# Case study: a nanobody against the ribosomal protein uL29

The target is the large ribosomal subunit protein uL29, of which the sequence here may be a single domain.

Target sequence: MNDLKLLRSKLSTETIEELYKNLNLLKKELFNLRFQQALGELKNTSRFSLVKKSIARIKTELTKRSNSEEY

Starting nanobody, numbered sequentially from its first residue: QVQLVESGGGLVQAGGSLRLSCAASGFTFSLFSMGWYRQAPGKEREFVAAITSNGGSTYYADSVKGRFTISRDNAKNTVYLQMNSLKPEDTAVYYCAVGSEALIGSADGGLYWGQGTQVTVSS

Structure prediction before any mutation:
Amino acid sequence: MNDLKLLRSKLSTETIEELYKNLNLLKKELFNLRFQQALGELKNTSRFSLVKKSIARIKTELTKRSNSEEY
Amino acid sequence: QVQLVESGGGLVQAGGSLRLSCAASGFTFSLFSMGWYRQAPGKEREFVAAITSNGGSTYYADSVKGRFTISRDNAKNTVYLQMNSLKPEDTAVYYCAVGSEALIGSADGGLYWGQGTQVTVSS
Repeated sequence: MNDLKLLRSKLSTETIEELYKNLNLLKKELFNLRFQQALGELKNTSRFSLVKKSIARIKTELTKRSNSEEY
Repeated sequence: QVQLVESGGGLVQAGGSLRLSCAASGFTFSLFSMGWYRQAPGKEREFVAAITSNGGSTYYADSVKGRFTISRDNAKNTVYLQMNSLKPEDTAVYYCAVGSEALIGSADGGLYWGQGTQVTVSS
């Protein structure tokens, strides 16, 4: 399954509020992953990459909507 | 407004079965792992089961292995816990949680928590 492709498809239909909720949850998870990495206990490095990429895509979508609302 | 709504709890005789459901909304359900936790009166919350975001891996506490099965339906934004061969010690409030895959198995592994559903197993 290509989770990033599914994410792109869902981002176009989500409200700004849902995008912020996803971002907040992903930032919490990223903190936990970085903490586990620092302890040498991180087992799922593919999740680490997916979380970072997902955060970047949500931020890009939020910026796009902010620019379209400046008028 | 992340929402996790648990249902399916109730009173059941020892040896019986229940199926818990957790309907999720307000976030991208398929992006996150999900878990079930439980807390009996006077005890610490404990991990029960977790399932990865794509459903590819499941994890269980030793006390429930072979009796409980976690599953998810990403099209319905729902996670399930099939509980078989129930014992009185399974009596607890069961919580659905958005999980952190870094903390699967931890009692504090949830990123967001539901309100819980009561399961009571009579002897």

Every structure and every effect on binding described here is computed, presumably a reasonable guess by a structure prediction model, and none has been measured.

## Threonine in place of Ser100

The first swap is in CDR3, the longest of the nanobody's three binding loops. Ser100 is in only slight contact with the target, near Glu29 and Asn32 on a helix. Threonine keeps the hydroxyl group and adds a methyl.

Predicted affinity decreases, and the starting design remains the incumbent. The prediction does not settle on a reliable placement for the variant, so its contacts cannot be compared. Since the hydroxyl is still there, the likelier problem is the extra bulk, in a spot that may have little room to spare.

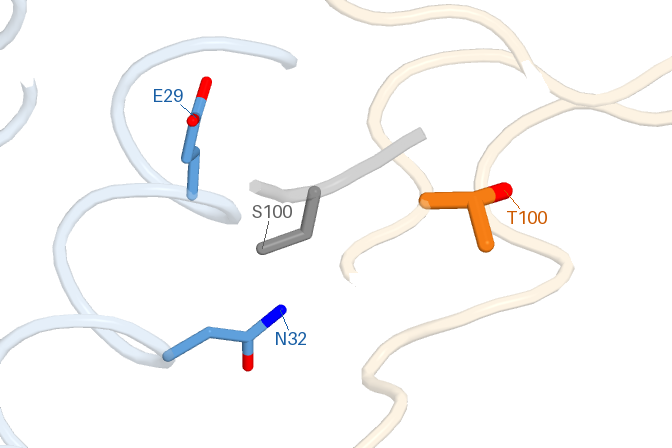
Threonine in place of Ser100, laid onto the earlier design's pose, with the old side chain in gray, the new one in orange and the target's Glu29 and Asn32 in blue. In every panel, a dashed line is a polar contact in that particular model; a bond that most other predictions lack is treated as absent in the text.

## Tyrosine in place of Thr28, with arginine in place of Leu111

This design carries two swaps. In CDR1, Thr28 hydrogen-bonds to the target's Glu14 and Asn22, and its backbone makes a further hydrogen bond to Asn22. Tyrosine brings a large aromatic ring to that position. In CDR3, Leu111 lies against the target's Lys28 and Glu29, and its backbone hydrogen-bonds to Lys28. Arginine replaces this greasy side chain with a long, positively charged one.

The pair underperforms the incumbent in silico by a wide margin and is dropped. No trustworthy placement emerges, so neither swap can be blamed separately. One possible contributor is charge, because arginine at 111 would sit close to Lys28, which is also positive.

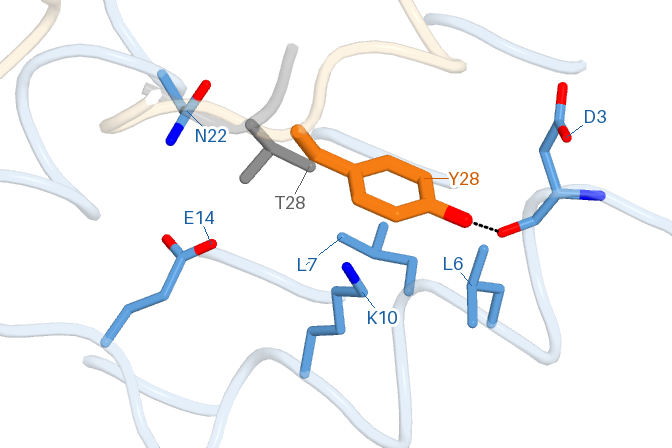
Tyrosine in place of Thr28, shown with the target's Asp3, Leu6, Leu7, Lys10, Glu14 and Asn22.

## Valine in place of Gly99

Gly99 is in CDR3, directly before Ser100, and makes no steady contact with the target. Valine gives the position a compact, branched, nonpolar side chain where there was none.

Predicted affinity is higher, and the Val99 design becomes the incumbent. The new side chain does little at the interface itself, with no more than a slight contact to Glu29, so direct contact hardly accounts for the gain. Glycine is the most flexible residue, and valine may help by making the loop less mobile.

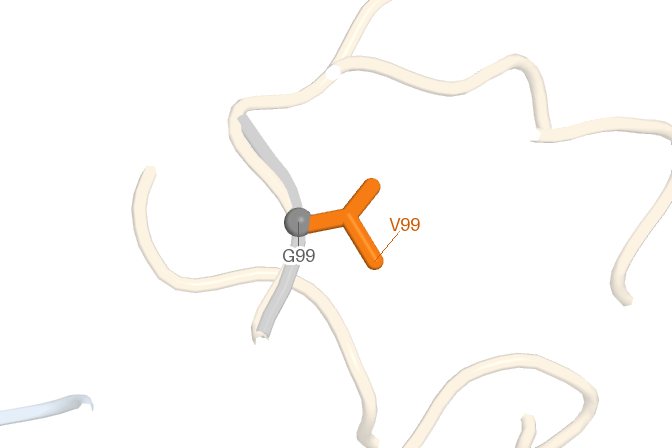
Valine in place of Gly99, with no target residue close enough to be drawn.

## Threonine in place of Phe32

Phe32 is in CDR1, where its aromatic ring rests against the target's Asn22, Leu25 and Leu26. Threonine is much smaller and partly polar.

Predicted affinity drops sharply, and the incumbent keeps Phe32. The variant yields no dependable placement. A likely reason is the loss of the broad aromatic surface that covers the two leucines, which threonine is too small to replace.

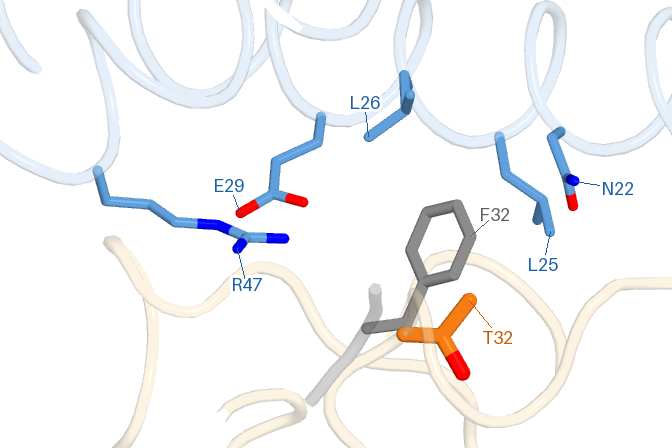
Threonine in place of Phe32, shown with the target's Asn22, Leu25, Leu26, Glu29 and Arg47.

## Asparagine in place of Ser100, with phenylalanine in place of Leu111

Both swaps are in CDR3. Ser100 still touches Glu29 and Asn32 only lightly, and asparagine offers a larger polar group there. Leu111 lies against Lys28 and Glu29 and holds Lys28 through a backbone hydrogen bond. Phenylalanine keeps the nonpolar character but is bulkier and aromatic.

In silico, the double swap falls far behind the incumbent, which stands. The binding arrangement is not predicted with any confidence, and the effects of the two swaps cannot be separated. Both new side chains are larger than the old ones, so crowding is a reasonable suspicion at either position.

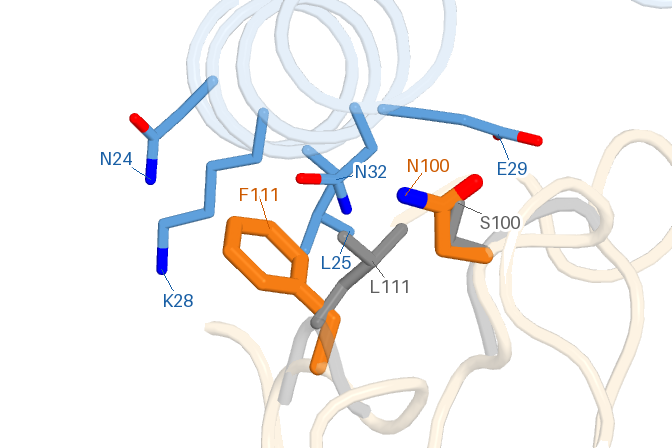
Phenylalanine in place of Leu111 and asparagine in place of Ser100, laid onto the earlier design's pose, with the target's Asn24, Leu25, Lys28, Glu29 and Asn32.

## Threonine in place of Ser53

Ser53 belongs to CDR2 and sits at the margin of the interface, where it makes slight contact with the target's Arg47. Threonine adds one methyl group and keeps the hydroxyl.

Predicted affinity is essentially unchanged, so the incumbent stays as it was. The new side chain has the same faint contact with Arg47. A small change at a position that contributes little contact would be expected to matter little.

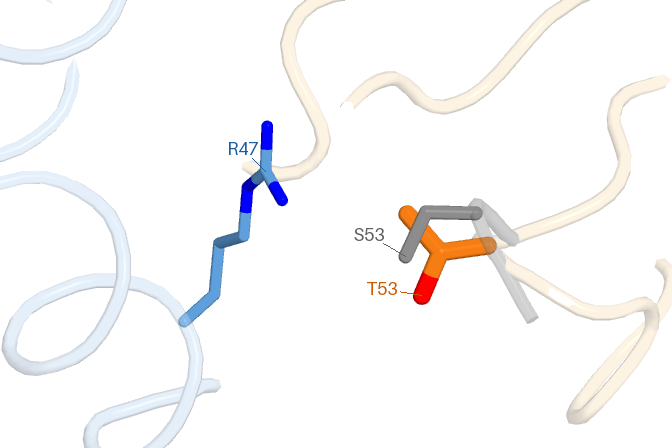
Threonine in place of Ser53, shown with the target's Arg47.

## Leucine in place of Phe32

This swap returns to the CDR1 phenylalanine that rests against Asn22, Leu25 and Leu26. Leucine, unlike threonine, is fully nonpolar and fairly large, so it tests whether greasiness alone is enough here.

Predicted affinity is far lower, and Phe32 stays in the incumbent. Again the variant has no reliable placement from which to read contacts. Leucine is nonpolar but lacks the flat ring, which suggests that the position depends on aromatic shape as well as on avoiding water.

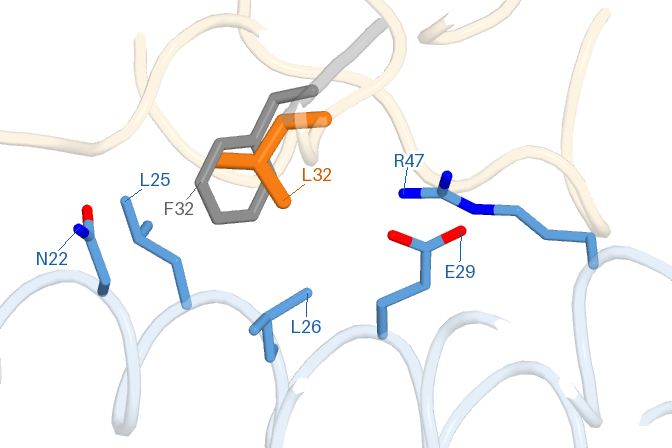
Leucine in place of Phe32, shown with the target's Asn22, Leu25, Leu26, Glu29 and Arg47.

## Phenylalanine in place of Ser100

At Ser100, still in light contact with Glu29 and Asn32, this design introduces a large aromatic ring. Both target neighbors are polar, and one is negatively charged.

The swap underperforms the incumbent heavily in silico and is not kept. The prediction gives no firm position for the altered loop. Phenylalanine is much larger than serine and has no hydroxyl, so it is probably too bulky for this spot, and it offers its polar neighbors no hydrogen bond.

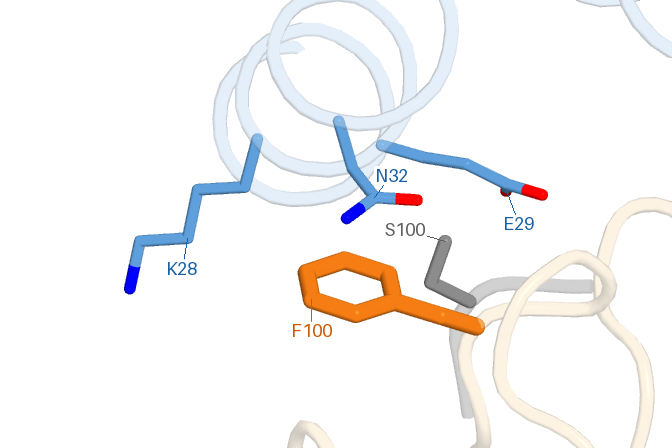
Phenylalanine in place of Ser100, shown with the target's Lys28, Glu29 and Asn32.

## Threonine in place of Ser100, beside Val99

The swap from the first design is repeated, now with valine rather than glycine at the preceding position. Ser100 has the same slight contacts with Glu29 and Asn32 as before.

Predicted affinity decreases once more, this time by a large amount, and the incumbent retains serine. The variant still lacks a believable placement. The result fits the idea that space is short at position 100. A branched valine next door may leave even less of it, though the contacts cannot confirm this.

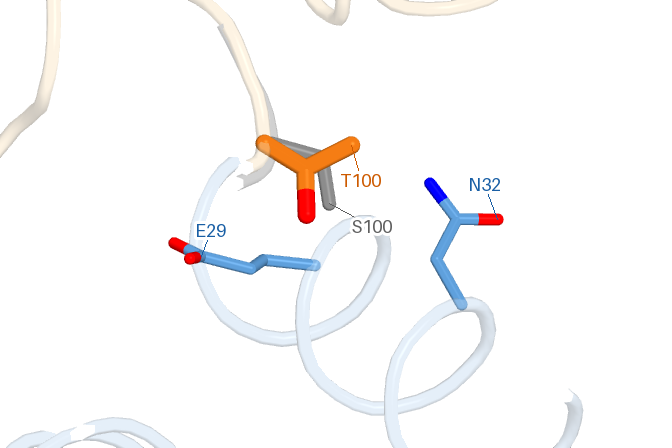
Threonine in place of Ser100 in the design carrying Val99, shown with the target's Glu29 and Asn32.

## Glutamate in place of Gly26, with leucine in place of Phe32

Both positions are in CDR1. Gly26 lightly touches the target's Glu18 and Lys21, and glutamate would bring a negative charge near one residue of each sign. Phe32 rests against Asn22, Leu25 and Leu26, and is again replaced by leucine.

The pair is predicted to bind far more weakly than the incumbent, which remains unchanged. No confident arrangement is found. Leucine at 32 gives a similarly large loss on its own, so it is sufficient to explain this one, and the design says nothing clear about glutamate at 26.

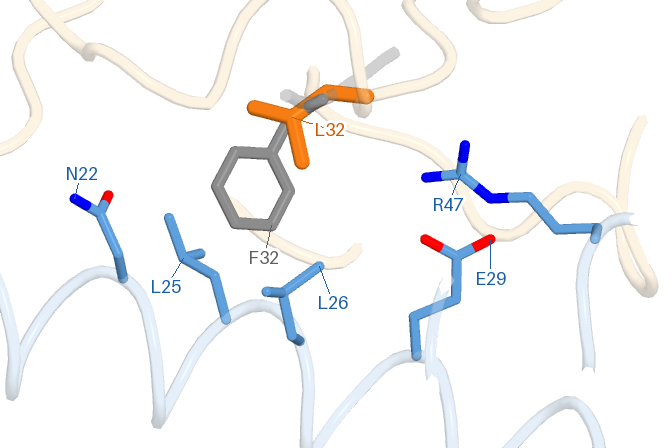
Leucine in place of Phe32, from the design that also carries glutamate at 26, shown with the target's Asn22, Leu25, Leu26, Glu29 and Arg47.

## Serine in place of Glu101

Glu101 is a busy CDR3 residue. Its backbone hydrogen-bonds to the target's Glu29, it makes another hydrogen bond to Asn44, and its side chain lies against Arg47. Serine is short and uncharged, and cannot reach as far.

The swap outperforms the incumbent in silico and is carried forward. Ser101 keeps the backbone hydrogen bond to Glu29 and adds another hydrogen bond to that residue, while the contacts with Asn44 and Arg47 disappear. Nearby, the backbone of Ala102 gains a hydrogen bond to Gln36, and that of Leu111 loses its bond to Lys28. A plausible reason for the gain is that a negative side chain no longer sits beside the negative Glu29.

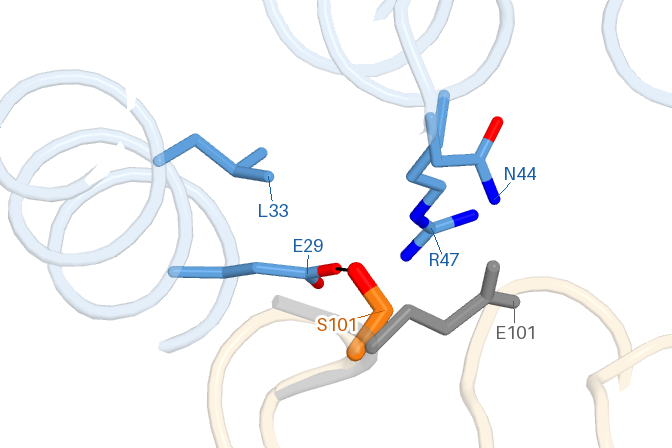
Serine in place of Glu101, shown with the target's Glu29, Leu33, Asn44 and Arg47.

## Tyrosine in place of Thr28, with aspartate in place of Tyr112

The CDR1 swap to tyrosine returns with a different partner. Thr28 still hydrogen-bonds to Glu14 and Asn22, with a backbone bond to Asn22 as well. At the end of CDR3, Tyr112 only brushes the target's Leu25. Aspartate replaces its ring with a small, negatively charged group.

Predicted affinity increases, and both swaps enter the incumbent. Tyr28 gives up the contact with Glu14, keeps the backbone hydrogen bond to Asn22 and lies against Leu7 and Lys10. Asp112 forms a salt bridge with Lys21. Nonpolar contact at one position and paired opposite charges at the other could each help, but this design alone cannot divide the credit.

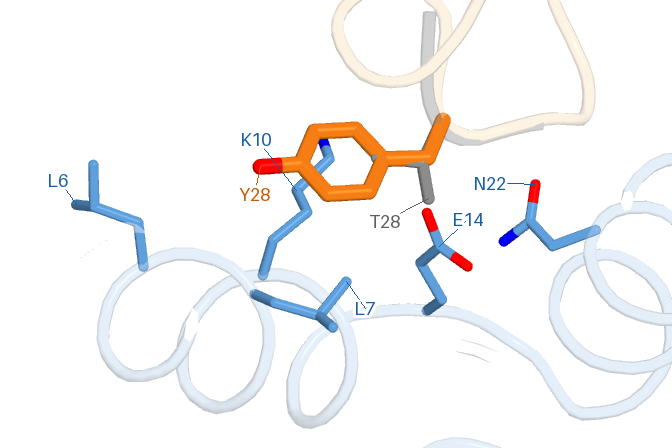
Tyrosine in place of Thr28, shown with the target's Leu6, Leu7, Lys10, Glu14 and Asn22.

## Proline in place of Ser100

In the current incumbent, Ser100 has a more definite role than before, a hydrogen bond to the target's Asn32. Proline has no hydroxyl, and its ring restricts the backbone.

Predicted affinity is much lower, and serine stays. The variant has no well-defined placement. Proline cannot supply the hydroxyl, and it is both larger and more rigid than serine, any of which may disturb this part of the loop.

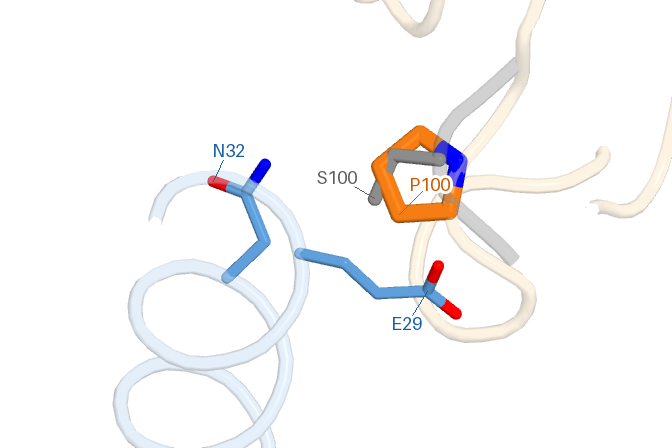
Proline in place of Ser100, shown with the target's Glu29 and Asn32.

## Serine in place of Ala102

Ala102, in the middle of the CDR3 contact region, nestles against the target's Asn32, Leu33 and Gln36, and its backbone hydrogen-bonds to Gln36. Serine is only slightly larger but adds a polar hydroxyl.

The design underperforms the incumbent in silico, and alanine is retained. Ser102 touches only Leu33, and the backbone bond to Gln36 is gone. Farther away, the framework residue Val2 loses its contact with Lys21. The hydroxyl may suit a surface that includes Leu33 less well than alanine's small nonpolar methyl.

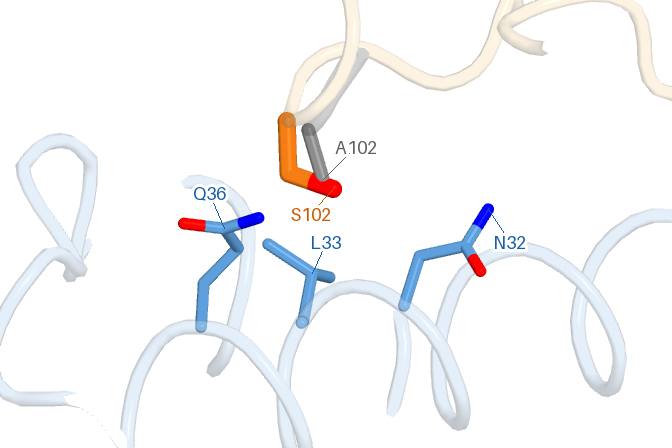
Serine in place of Ala102, shown with the target's Asn32, Leu33 and Gln36.

## Serine in place of Gly56, with lysine in place of Ser57

These neighboring CDR2 residues have no steady contact with the target. The swaps add a small polar side chain at 56 and a long, positive one at 57.

Predicted affinity holds level with the incumbent, which is left unaltered. Neither new residue gains a steady contact. The pair most likely sits too far from uL29 to matter much, even with an added charge.

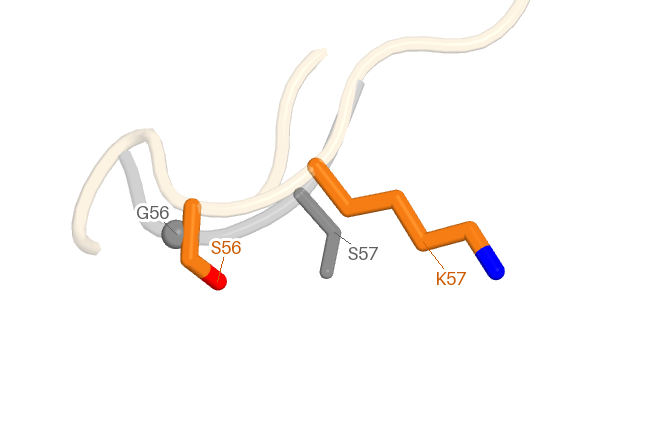
Serine in place of Gly56 and lysine in place of Ser57, with no target residue close enough to be drawn.

## Threonine in place of Ala102

Ala102 is tested again, still set against Asn32, Leu33 and Gln36 and bonded to Gln36 through its backbone. Threonine adds both a hydroxyl and a methyl.

Predicted affinity falls steeply, and the incumbent keeps alanine. Yet Thr102 is modelled with all the contacts that alanine makes, including the backbone hydrogen bond. The contacts therefore do not explain the loss. Threonine's greater size and polarity are possible causes, but nothing in the modelled interface singles out either one.

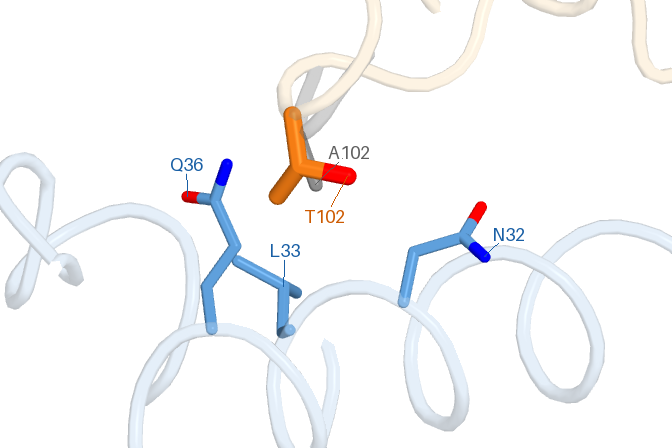
Threonine in place of Ala102, shown with the target's Asn32, Leu33 and Gln36.

## Glutamine in place of Tyr28

This swap examines one member of the earlier pair while Asp112 stays in place. Tyr28 lies against Leu7 and Lys10, and its backbone hydrogen-bonds to Asn22. Glutamine is polar and has no ring.

Predicted affinity is lower, so tyrosine stays. Gln28 preserves the backbone bond to Asn22 but loses the contacts with Leu7 and Lys10. The aromatic side chain therefore appears to contribute in its own right, probably by covering nonpolar surface that glutamine covers poorly.

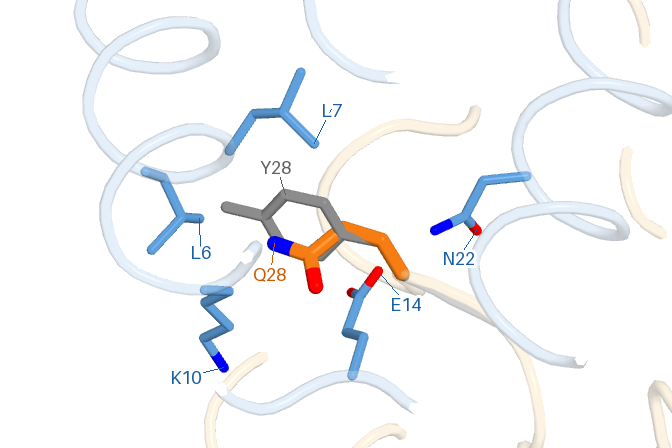
Glutamine in place of Tyr28, shown with the target's Leu6, Leu7, Lys10, Glu14 and Asn22.

## Histidine in place of Ser100, with valine in place of Leu111

Two CDR3 positions change together. Ser100 hydrogen-bonds to Asn32. Leu111 lies against Lys28 and Glu29, and its backbone bond to Lys28 is present again in the incumbent. Histidine is a larger, ring-bearing polar residue, while valine is a shorter nonpolar one.

The double swap is predicted to be far weaker than the incumbent and is set aside. It has no reliable placement, and the two effects remain entangled. Histidine's bulk at 100 and valine's shorter reach at 111 are both possible causes.

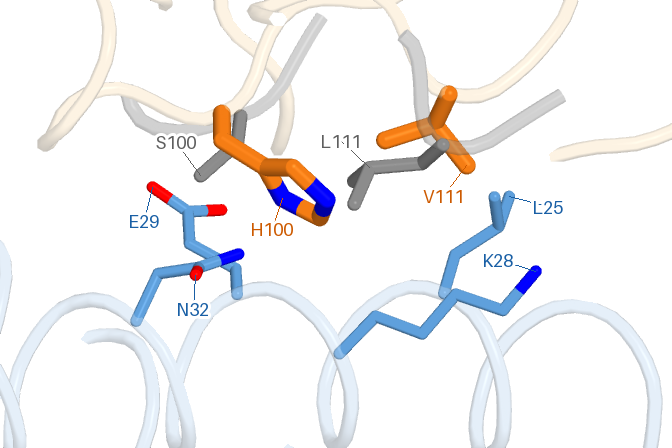
Valine in place of Leu111 and histidine in place of Ser100, shown with the target's Leu25, Lys28, Glu29 and Asn32.

## Glutamine in place of Phe32

Phe32 now rests against Leu25 and Leu26. Glutamine is reasonably long, but it is polar and has no aromatic ring.

Predicted affinity decreases greatly, and Phe32 is kept. Here the variant's contacts can be read: Gln32 still touches Leu25 but no longer Leu26. A polar chain is probably a poor cover for this leucine pair, in keeping with the losses seen for threonine and leucine.

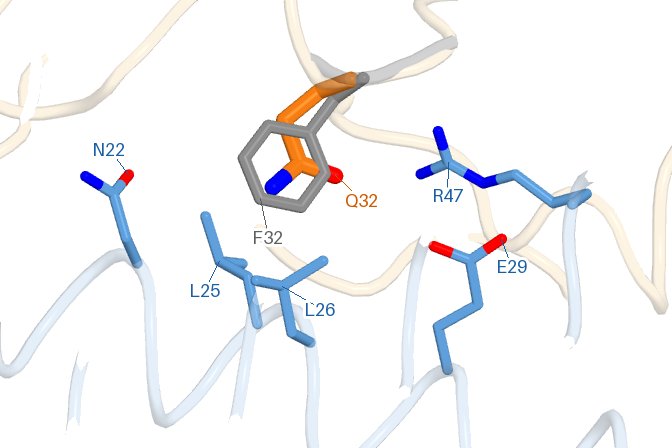
Glutamine in place of Phe32, shown with the target's Asn22, Leu25, Leu26, Glu29 and Arg47.

## The best design

The best design overall is the last incumbent. It carries tyrosine at 28, valine at 99, serine at 101 and aspartate at 112, and its predicted affinity is far higher than that of the starting nanobody.

Final nanobody: QVQLVESGGGLVQAGGSLRLSCAASGFYFSLFSMGWYRQAPGKEREFVAAITSNGGSTYYADSVKGRFTISRDNAKNTVYLQMNSLKPEDTAVYYCAVVSSALIGSADGGLDWGQGTQVTVSS

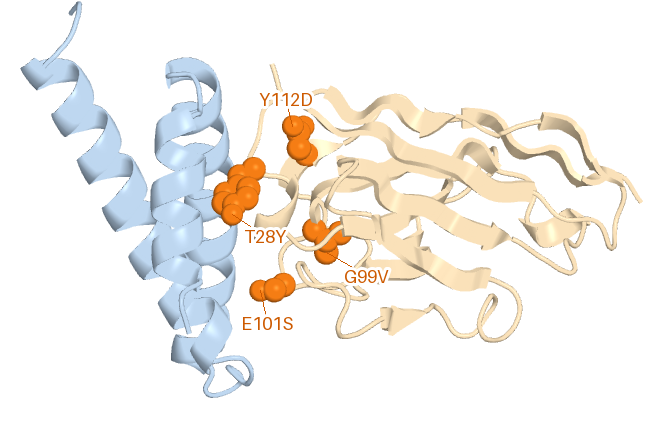
The whole final complex, with the target in pale blue, the binder in pale orange and the side chains that differ from the start as orange spheres.

## What uL29 wants from this binder

The predictions favor a binder that covers the target's helical leucines with nonpolar side chains and meets the charged and polar residues around them with small or complementary groups.

In CDR1, position 32 has the clearest requirement. It needs phenylalanine against Leu25 and Leu26, since threonine, leucine and glutamine all bring large predicted losses. Position 28 favors tyrosine, which reaches Leu7 and Lys10. Glutamine there is weaker, although tyrosine's first appearance, alongside arginine at 111, fared badly.

In CDR3, position 100 favors serine. Every replacement tried is larger, and every design carrying one is predicted to be worse, though asparagine and histidine were tested only alongside changes at 111. Position 102 favors alanine, and even serine costs predicted affinity. Position 101 favors a short, uncharged serine over glutamate beside Glu29. Valine at 99 helps with little direct contact, so its benefit may come from the loop itself.

Two positions call for more caution. Aspartate at 112 pairs well with Lys21 on paper, but it was never tested apart from tyrosine at 28. Leucine at 111 lies against Lys28 and Glu29, and arginine, phenylalanine and valine all appear there in failing designs, but always with a second swap, so its own importance is likely rather than shown.

The CDR2 positions tested, 53, 56 and 57, have little predicted influence. What to avoid is clearer: loss of the aromatic ring at 32, added bulk at 100, a hydroxyl at 102, and a negative charge facing Glu29.